Side-chain edits in a minibinder against an FMN-dependent NADH:quinone oxidoreductase

The starting design is a helical minibinder of 63 residues that rests mainly through its second and third helices on an FMN-dependent NADH:quinone oxidoreductase from Thermoactinomycetaceae. All structures and outcomes here are computed predictions, and real binding may differ.

Target: MAAVLYVTANPKPEHESVSLQVGRAFLNAYELTNPLDEIIELNLYRESIPLLDYDVFNGWNKMVEHVPLTMEERKKLNRINEVVEQFVSADKYVFVTPMWNFGLPPMFKAYIDLVCMAGKTFRYTSRGPVGLLINKKAIHIQARGGIFSQGQGQAMEFADSYVKMILGFMGITDVKSIIAEGTSNEEQYDQILQQAIHLAKRTAVEFAKN

Starting design: MDIRKVLRRELKELEEELEKTTDPEDRELLEQAIDDARFVRGDGPLIYQVIILARAVLDIVRQ

Predicted complex (target, then binder):
């Protein structure tokens, strides 16, 4: 039995989003293949995901100075620890994002800021940082209005490339992507969606086996 | 307060504790915390996390 963490970074309801529809199709196919695996869904736009703001820095500074935390500071820092422990405990990861301004929605970066934690997901060595999350795998499912997989668009791709880089930094090097791009073309929208759904179903079966 | 000065103080405490620690599991915890403290860079969130981790390791080992 594996634990699968399904992380979505999209404020829209599923029926209004290409990436969320593709992600749901992926999960449905995964569950049919491995019905005993635990799937944990985390919606970054509906659940409490603290920003690393001044209240967090101030809470940490109080801990460093042995000053008692307020109830609100303790609640926020406890929530950060919960998010990190959930992330570390998973065996497999599914990230579902739209591309916004060549990159990722801000709540995805907020999430990365929490889970990229020294001593939990990576550690320092004399030869540089080393990821701690070995023997794990991930898939990134992303929808894009434009085309960024070829031509001039490649130099402007800062979403999937960042996901692969930061997961690799934490030790997760087996990372695949399902990209539904070109969705701003109204004539091709349905074809792009359906092709991504078919690929997601097949990829989910393969992702479940390993 | 200068957060790097705090870090250097914690690193010294970790190093001193390691010299008098013989339990293999405790030594591993101390060695990992020492590496984190030695090599963390900047003044962002990671230096605070490393300091907090160092103190937690010292508390565990000193029980």
């Amino acid at each position: 039995m594996a634990a699968v963490l399904y992380v979505t970074a999209n404020p829209k309801p599923e029926h209004e989003s290409v990436s969320l529809q593709v992600g749901r199709a992926f999960l449905n196919a995964y569950e049919l293949t491995n019905p005993l695996d635990e799937i944990i869904e985390l919606n970054l736009y509906r659940e409490s995901i603290p920003l690393l703001d001044y209240d967090v820095f101030n809470g940490w500074n109080k801990m460093v100075e042995h000053v008692p935390l307020t109830m609100e500071e303790r609640k926020k820092l406890n929530r950060i620890n919960e998010v990190v422990e959930q992330f570390v405990s998973a065996d497999k990861y599914v990230f579902v994002t739209p591309m916004w301004n060549f990159g990722l929605p801000p709540m995805f970066k907020a999430y990365i800021d929490l889970v990229c934690m020294a001593g939990k997901t990576f550690r320092y060595t004399s030869r540089g940082p080393v990821g701690l999350l070995i023997n794990k795998k991930a898939i990134h499912i992303q929808a894009r209005g434009g085309i960024f997989s070829q031509g001039q668009g490649q130099a402007m791709e800062f979403a999937d490339s960042y996901v692969k880089m930061i997961l690799g930094f934490m030790g997760i090097t087996d990372v695949k992507s399902i990209i539904a791009e070109g969705t701003s073309n109204e004539e091709q929208y349905d074809q792009i969606l359906q092709q991504a759904i078919h690929l997601a179903k097949r990829t989910a079966v393969e992702f479940a086996k390993n | 307060m200068d957060i790097r000065k705090v870090l250097r103080r914690e690193l010294k405490e970790l190093e001193e504790e390691l010299e008098k620690t013989t339990d293999p599991e405790d030594r591993e915890l101390l060695e990992q915390a020492i590496d984190d403290a030695r090599f963390v860079r900047g003044d962002g969130p990671l230096i605070y996390q490393v300091i907090i981790l160092a103190r937690a390791v010292l508390d565990i080992v000193r029980q």

On binder helix 3, Pro45, Tyr48, Gln49 and Ile52 gather around target Trp60, while Arg55 reaches target Met63, Val64 and His66. On helix 2, Asp35, Asp36 and Phe39 lie along target Arg123 to Ser126. Each step edits the parent, the best binder so far.

Step 1 changes proline 45 to leucine, where the proline contacts target Leu52, Phe57 and Trp60. The design ranks about level with the parent, which stays. Leucine touches the same residues, suggesting that either nonpolar side chain suits this patch.

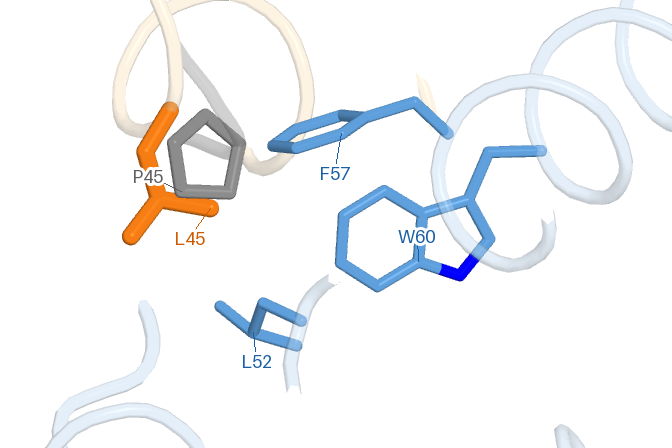
Proline 45 to leucine, with the old side chain gray, the new one orange, and target Leu52, Phe57 and Trp60 blue. The close-ups each come from a single predicted structure, whose polar contacts are dashed; only those that persist from model to model count as bonds in the text.

Step 2 changes glutamine 49 to methionine, valine 50 to isoleucine and arginine 55 to tryptophan. The glutamine lies against target Trp60 and Met117, the valine grazes target Ala118, and the arginine hydrogen-bonds to target Met63, Val64 and His66. The variant underperforms in silico and is dropped. It has no reliable placement, so contacts cannot explain why.

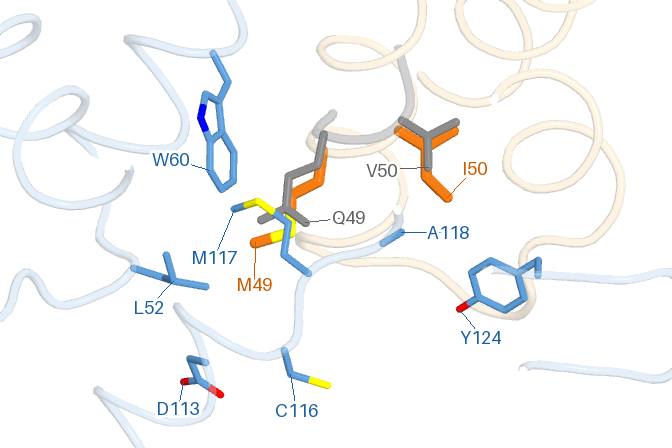
Glutamine 49 to methionine and valine 50 to isoleucine, with target Trp60, Met117 and Ala118.

Step 3 pairs arginine 4 to proline with phenylalanine 39 to glycine. The arginine has no lasting contact, while the phenylalanine covers target Tyr124, Thr125 and Ser126. The pair ranks worse and is discarded. Its position on the target is uncertain; proline may disrupt helix 1, as it cannot donate a backbone hydrogen bond.

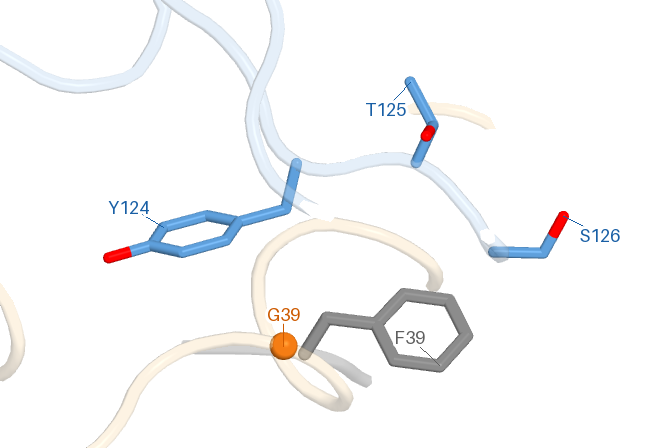
Phenylalanine 39 to glycine, with target Tyr124, Thr125 and Ser126.

Step 4 changes aspartate 36 to glutamate, phenylalanine 39 to leucine and tyrosine 48 to arginine. The first two touch target Tyr124, the aspartate bonding to its backbone, and the tyrosine meets target Phe57, Trp60 and Asn61. These edits are predicted to weaken binding, and the parent stays. No dependable complex emerges, and no single edit can be blamed.

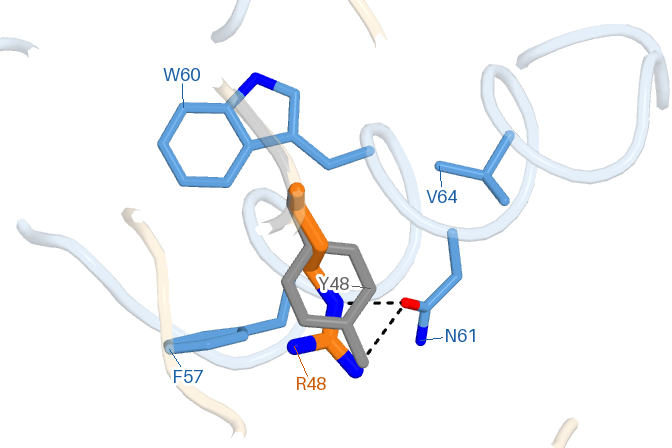
Tyrosine 48 to arginine, with target Phe57, Trp60 and Asn61.

Step 5 combines proline 45 to leucine with tyrosine 48 to glutamate, replacing two contacts with target Phe57 and Trp60. The ranking hardly moves, and neither edit is kept. Leucine now meets target Phe122, Tyr124 and Phe169, while glutamate stays on target Phe57 and Trp60, so a shifted fit may accommodate the pair.

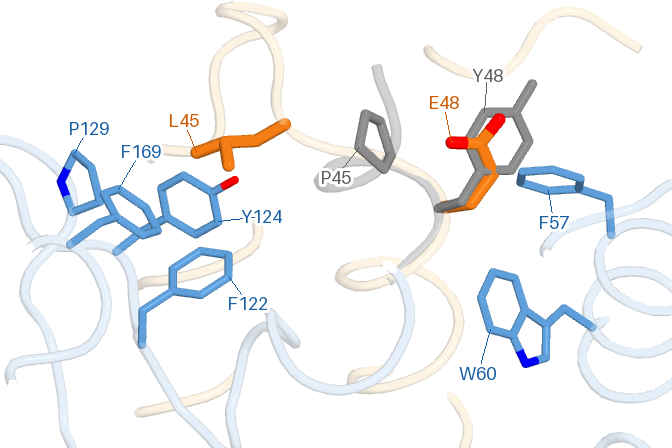
Proline 45 to leucine and tyrosine 48 to glutamate, with the old binder overlaid on the new pose beside target Phe57, Trp60, Phe122 and Tyr124.

Step 6 changes aspartate 36 to serine and proline 45 to threonine, at contacts with target Tyr124 and the target's Trp60 patch respectively. The result is inferior by the score and is set aside. Its placement is unresolved, though serine may be too short to keep the aspartate's hydrogen bond.

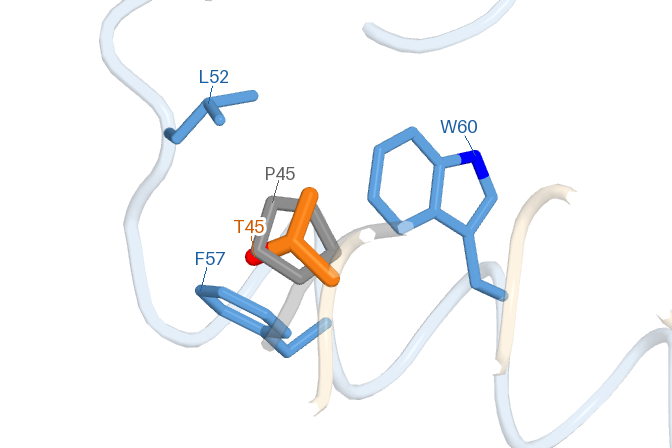
Proline 45 to threonine, with target Leu52, Phe57 and Trp60.

Step 7 changes aspartate 36 to leucine, phenylalanine 39 to serine and leucine 46 to phenylalanine. The first two rest on target Tyr124, the third on target Phe122. The modelled interaction gets weaker, and the parent stands. Without a trustworthy pose, a lost hydrogen bond at 36 and crowding at 46 are only possibilities.

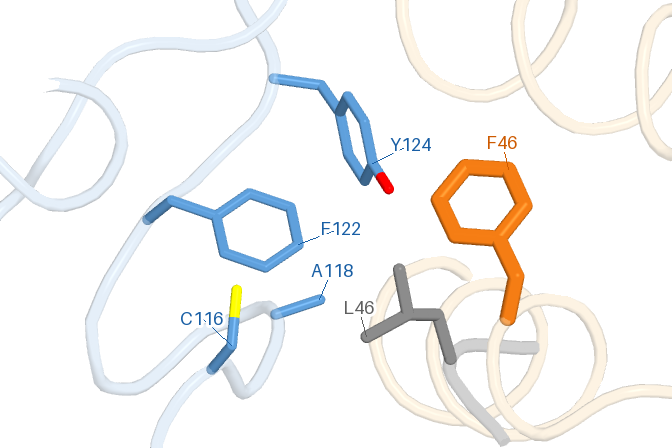
Leucine 46 to phenylalanine, with target Ala118, Phe122 and Tyr124.

Step 8 changes isoleucine 52 to threonine and leucine 53 to proline. The isoleucine sits on target Trp60 and Met63, and the leucine brushes target Ala118 and Gly119. This variant ranks worse and is dropped. It cannot be placed reliably; proline may distort helix 3, and polar threonine may suit the nonpolar surface poorly.

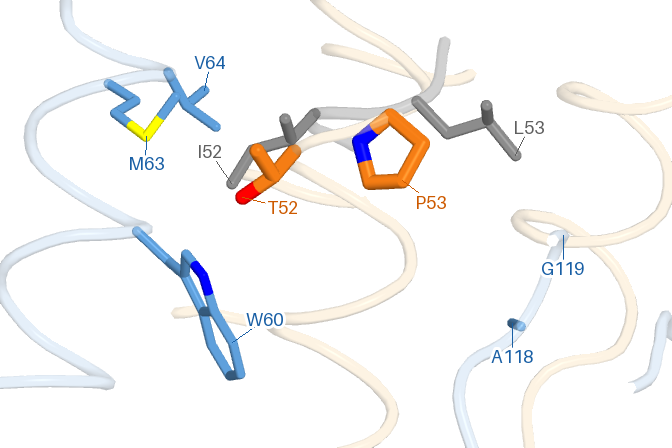
Isoleucine 52 to threonine and leucine 53 to proline, with target Trp60, Met63, Ala118 and Gly119.

Step 9 changes only aspartate 36 to tryptophan, at the hydrogen bond to the target's Tyr124 backbone. The edit is predicted to weaken binding and is not kept. The pose is again uncertain. Every variant lacking this aspartate has fared worse, suggesting that both its short reach and its carboxylate matter.

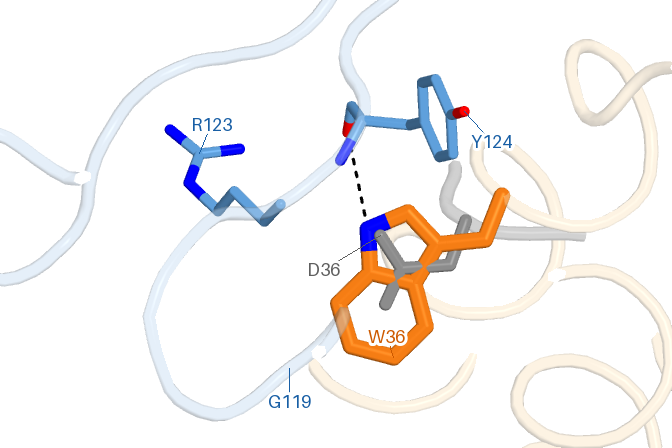
Aspartate 36 to tryptophan, with target Gly119, Arg123 and Tyr124.

Step 10 changes phenylalanine 39 to glycine and leucine 46 to alanine. The phenylalanine spans target Tyr124 to Ser126, and the leucine contacts target Phe122. The design ranks far better and becomes the parent. Both new residues only skim target Tyr124, with alanine also near target Ala118 and Phe122. Less bulk may let the binder settle against this strand, though neither edit is tested alone. The result also points to the proline as the likelier problem in step 3.

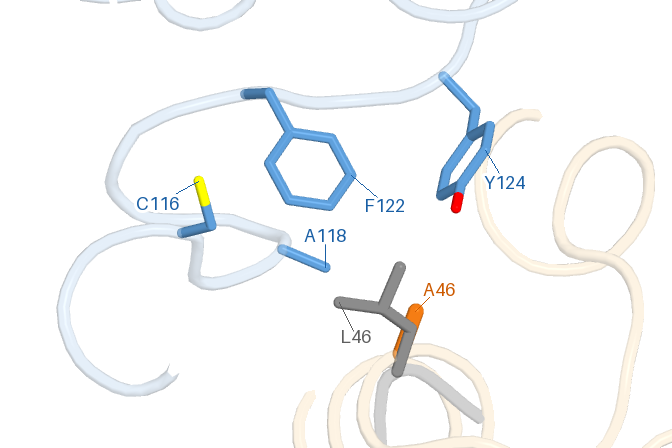
Leucine 46 to alanine, with target Ala118, Phe122 and Tyr124.

Step 11 changes arginine 55 to glutamine. In this parent, the arginine touches and hydrogen-bonds to both target Val64 and His66. The modelled interaction gets stronger, and the edit is carried forward. Glutamine keeps the packing and backbone bond at target Val64 but releases target His66, while binder Ile52 gains contact with target Val64. A shorter, neutral side chain may seat helix 3 more comfortably.

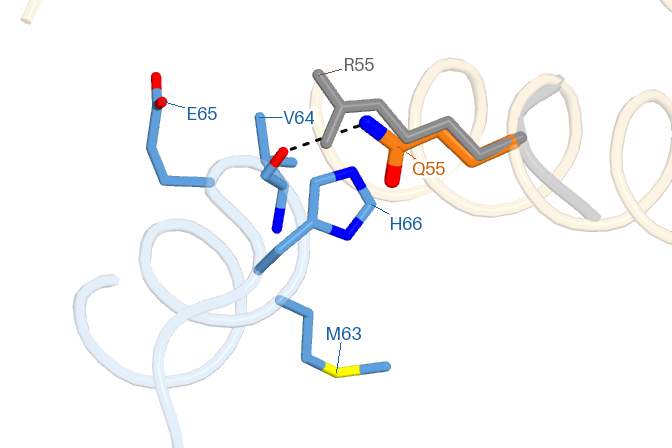
Arginine 55 to glutamine, with target Met63, Val64 and His66.

Step 12 changes methionine 1 to proline, isoleucine 51 to alanine and isoleucine 60 to arginine. The first touches target Glu65, the second target Val64, and the third nothing consistently. The variant outperforms the parent in silico and replaces it. Proline and alanine make only glancing contacts, and arginine no steady one. Binder Gln55 trades its backbone bond for packing against target His66, to which binder Asp59 now hydrogen-bonds. Reduced bulk at 51 may permit this adjustment, but the edits' contributions cannot be separated.

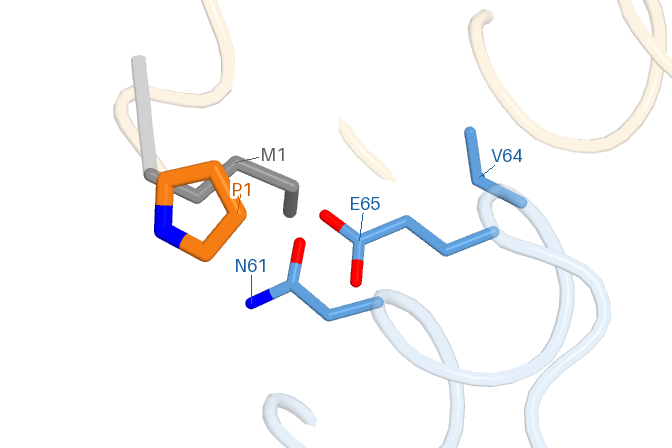
Methionine 1 to proline, with target Asn61, Val64 and Glu65.

Step 13 changes isoleucine 3 to phenylalanine, valine 40 to alanine and isoleucine 52 to methionine. The first grazes target Asn61, the second meets target Tyr124, and the third covers target Trp60, Met63 and Val64. The combination ranks worse and is discarded. Phenylalanine settles on target Asn61, but methionine misses target Val64. Binder Gln32 and Asp36 lose their hydrogen bonds to the target strand, which may outweigh new contacts elsewhere.

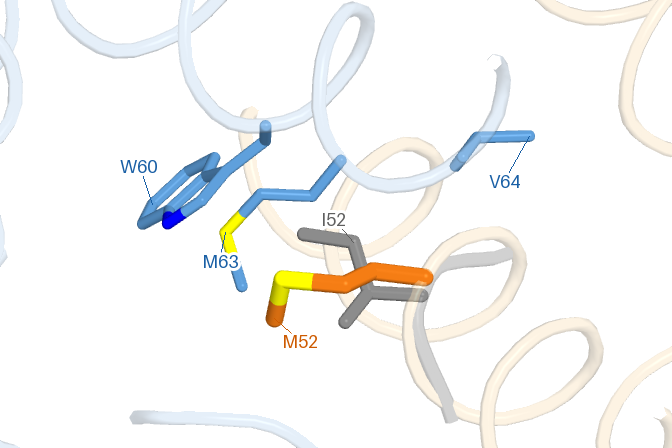
Isoleucine 52 to methionine, with target Trp60, Met63 and Val64.

Step 14 changes glutamine 32 to glutamate and glutamine 49 to histidine. The former hydrogen-bonds to target Arg123 and Tyr124; the latter contacts target Trp60 and Met117 and bonds to the target's Ala118 backbone. The pair is inferior by the score, so the parent stays. Histidine preserves those contacts and binder Asp35 gains a salt bridge to target Arg123, but glutamate loses both hydrogen bonds. Removal of the amide, a hydrogen-bond donor, is a plausible cause.

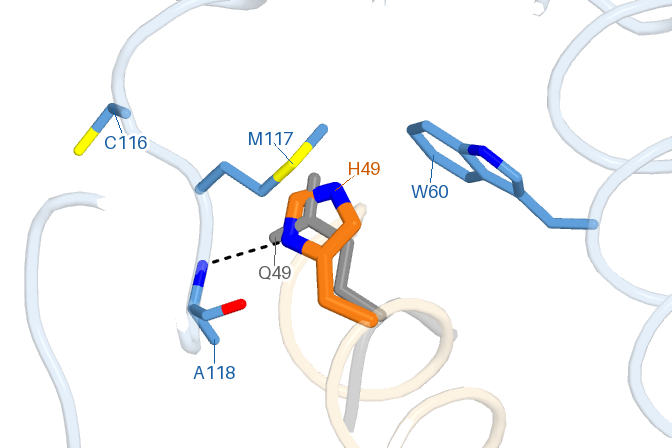
Glutamine 49 to histidine, with target Trp60, Met117 and Ala118.

Step 15 changes glutamate 10 to lysine and isoleucine 52 to valine. The glutamate brushes target Val64, and the isoleucine rests on target Trp60, Met63 and Val64. Together the edits are predicted to strengthen binding, and both are kept. The contacts are essentially unchanged and do not explain the gain.

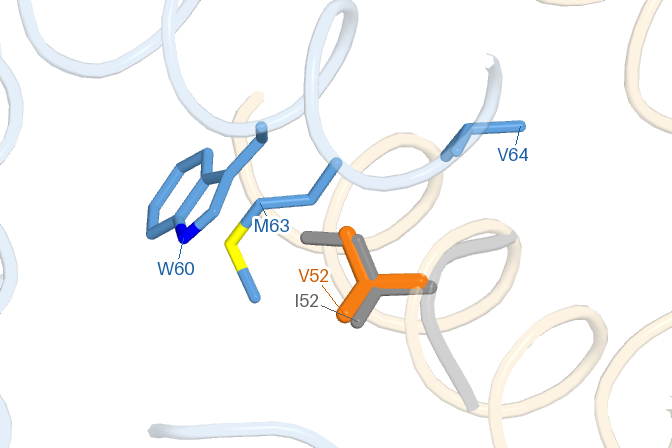
Isoleucine 52 to valine, with target Trp60, Met63 and Val64.

Step 16 changes lysine 10 to glutamate and alanine 51 to tyrosine, both at light contacts with target Val64. The modelled interaction gets far weaker, and the parent is retained. Tyrosine presses on target Val64, while binder Val52 and Gln55 lose that contact and Val52 also leaves target Trp60. Despite gains elsewhere, the large ring may prop helix 3 away, and the charge reversal may also contribute.

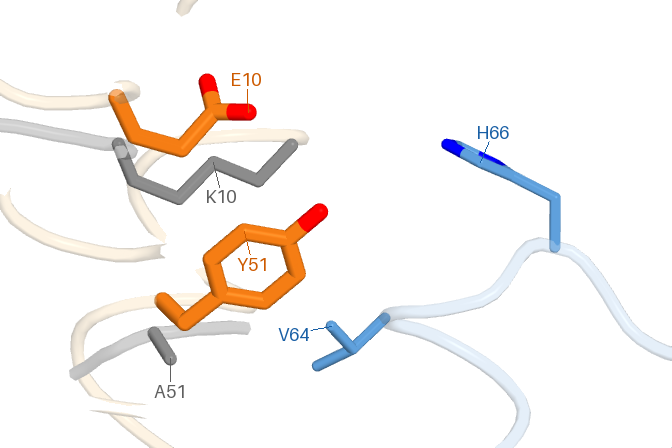
Alanine 51 to tyrosine and lysine 10 to glutamate, with target Val64 and His66.

Step 17 changes aspartate 35 to glutamate, where the aspartate just reaches target Tyr124. Predicted binding is about the same, and the parent stays. Glutamate only skims target Tyr124 to Ser126, consistent with a peripheral position.

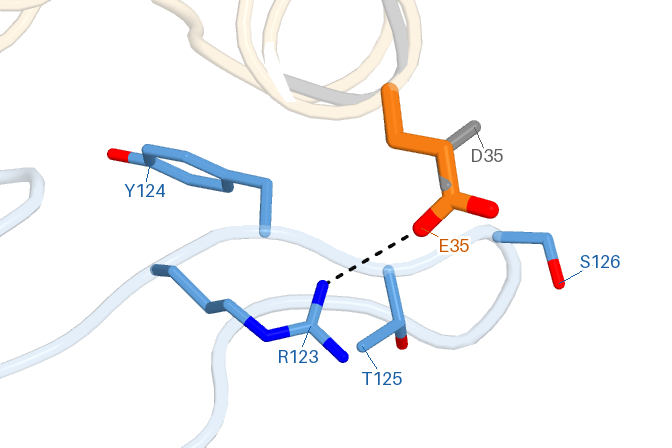
Aspartate 35 to glutamate, with target Arg123 to Ser126.

The best design comes from step 15 and ranks far better than the start, with a confidently predicted interface. It carries methionine 1 to proline, glutamate 10 to lysine, phenylalanine 39 to glycine, leucine 46 to alanine, isoleucine 51 to alanine, isoleucine 52 to valine, arginine 55 to glutamine and isoleucine 60 to arginine.

Final design: PDIRKVLRRKLKELEEELEKTTDPEDRELLEQAIDDARGVRGDGPAIYQVAVLAQAVLDRVRQ

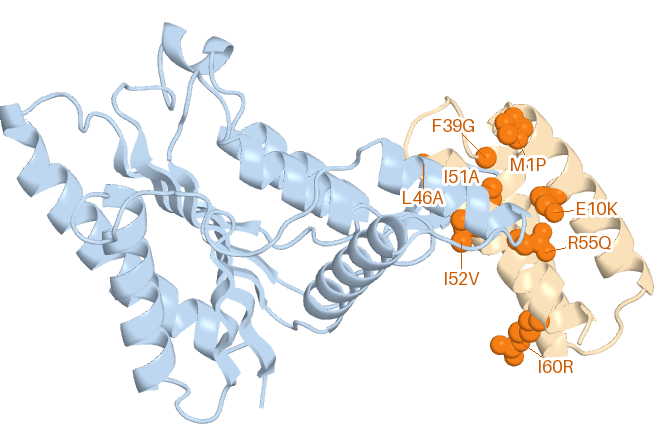
The final complex, with the target pale blue, the binder pale orange and side chains that differ from the start as orange spheres.

The predictions favor a binder that joins polar anchoring to compact packing. An amide at 32 and a short carboxylate at 36 hydrogen-bond to the target's Arg123–Tyr124 strand, with valines at 40 and 50 against target Tyr124. Binder Pro45, Tyr48, Gln49 and a small nonpolar residue at 52 surround target Trp60, with some latitude at 45 and 48, while glutamine at 55 and aspartate at 59 meet target His66. Small residues are favored at 39, 46 and 51, although that evidence comes from combined edits. The predictions argue against replacing Asp36 and, less directly, against losing the amide at 32, adding bulk at 46 or 51, or introducing proline within a helix.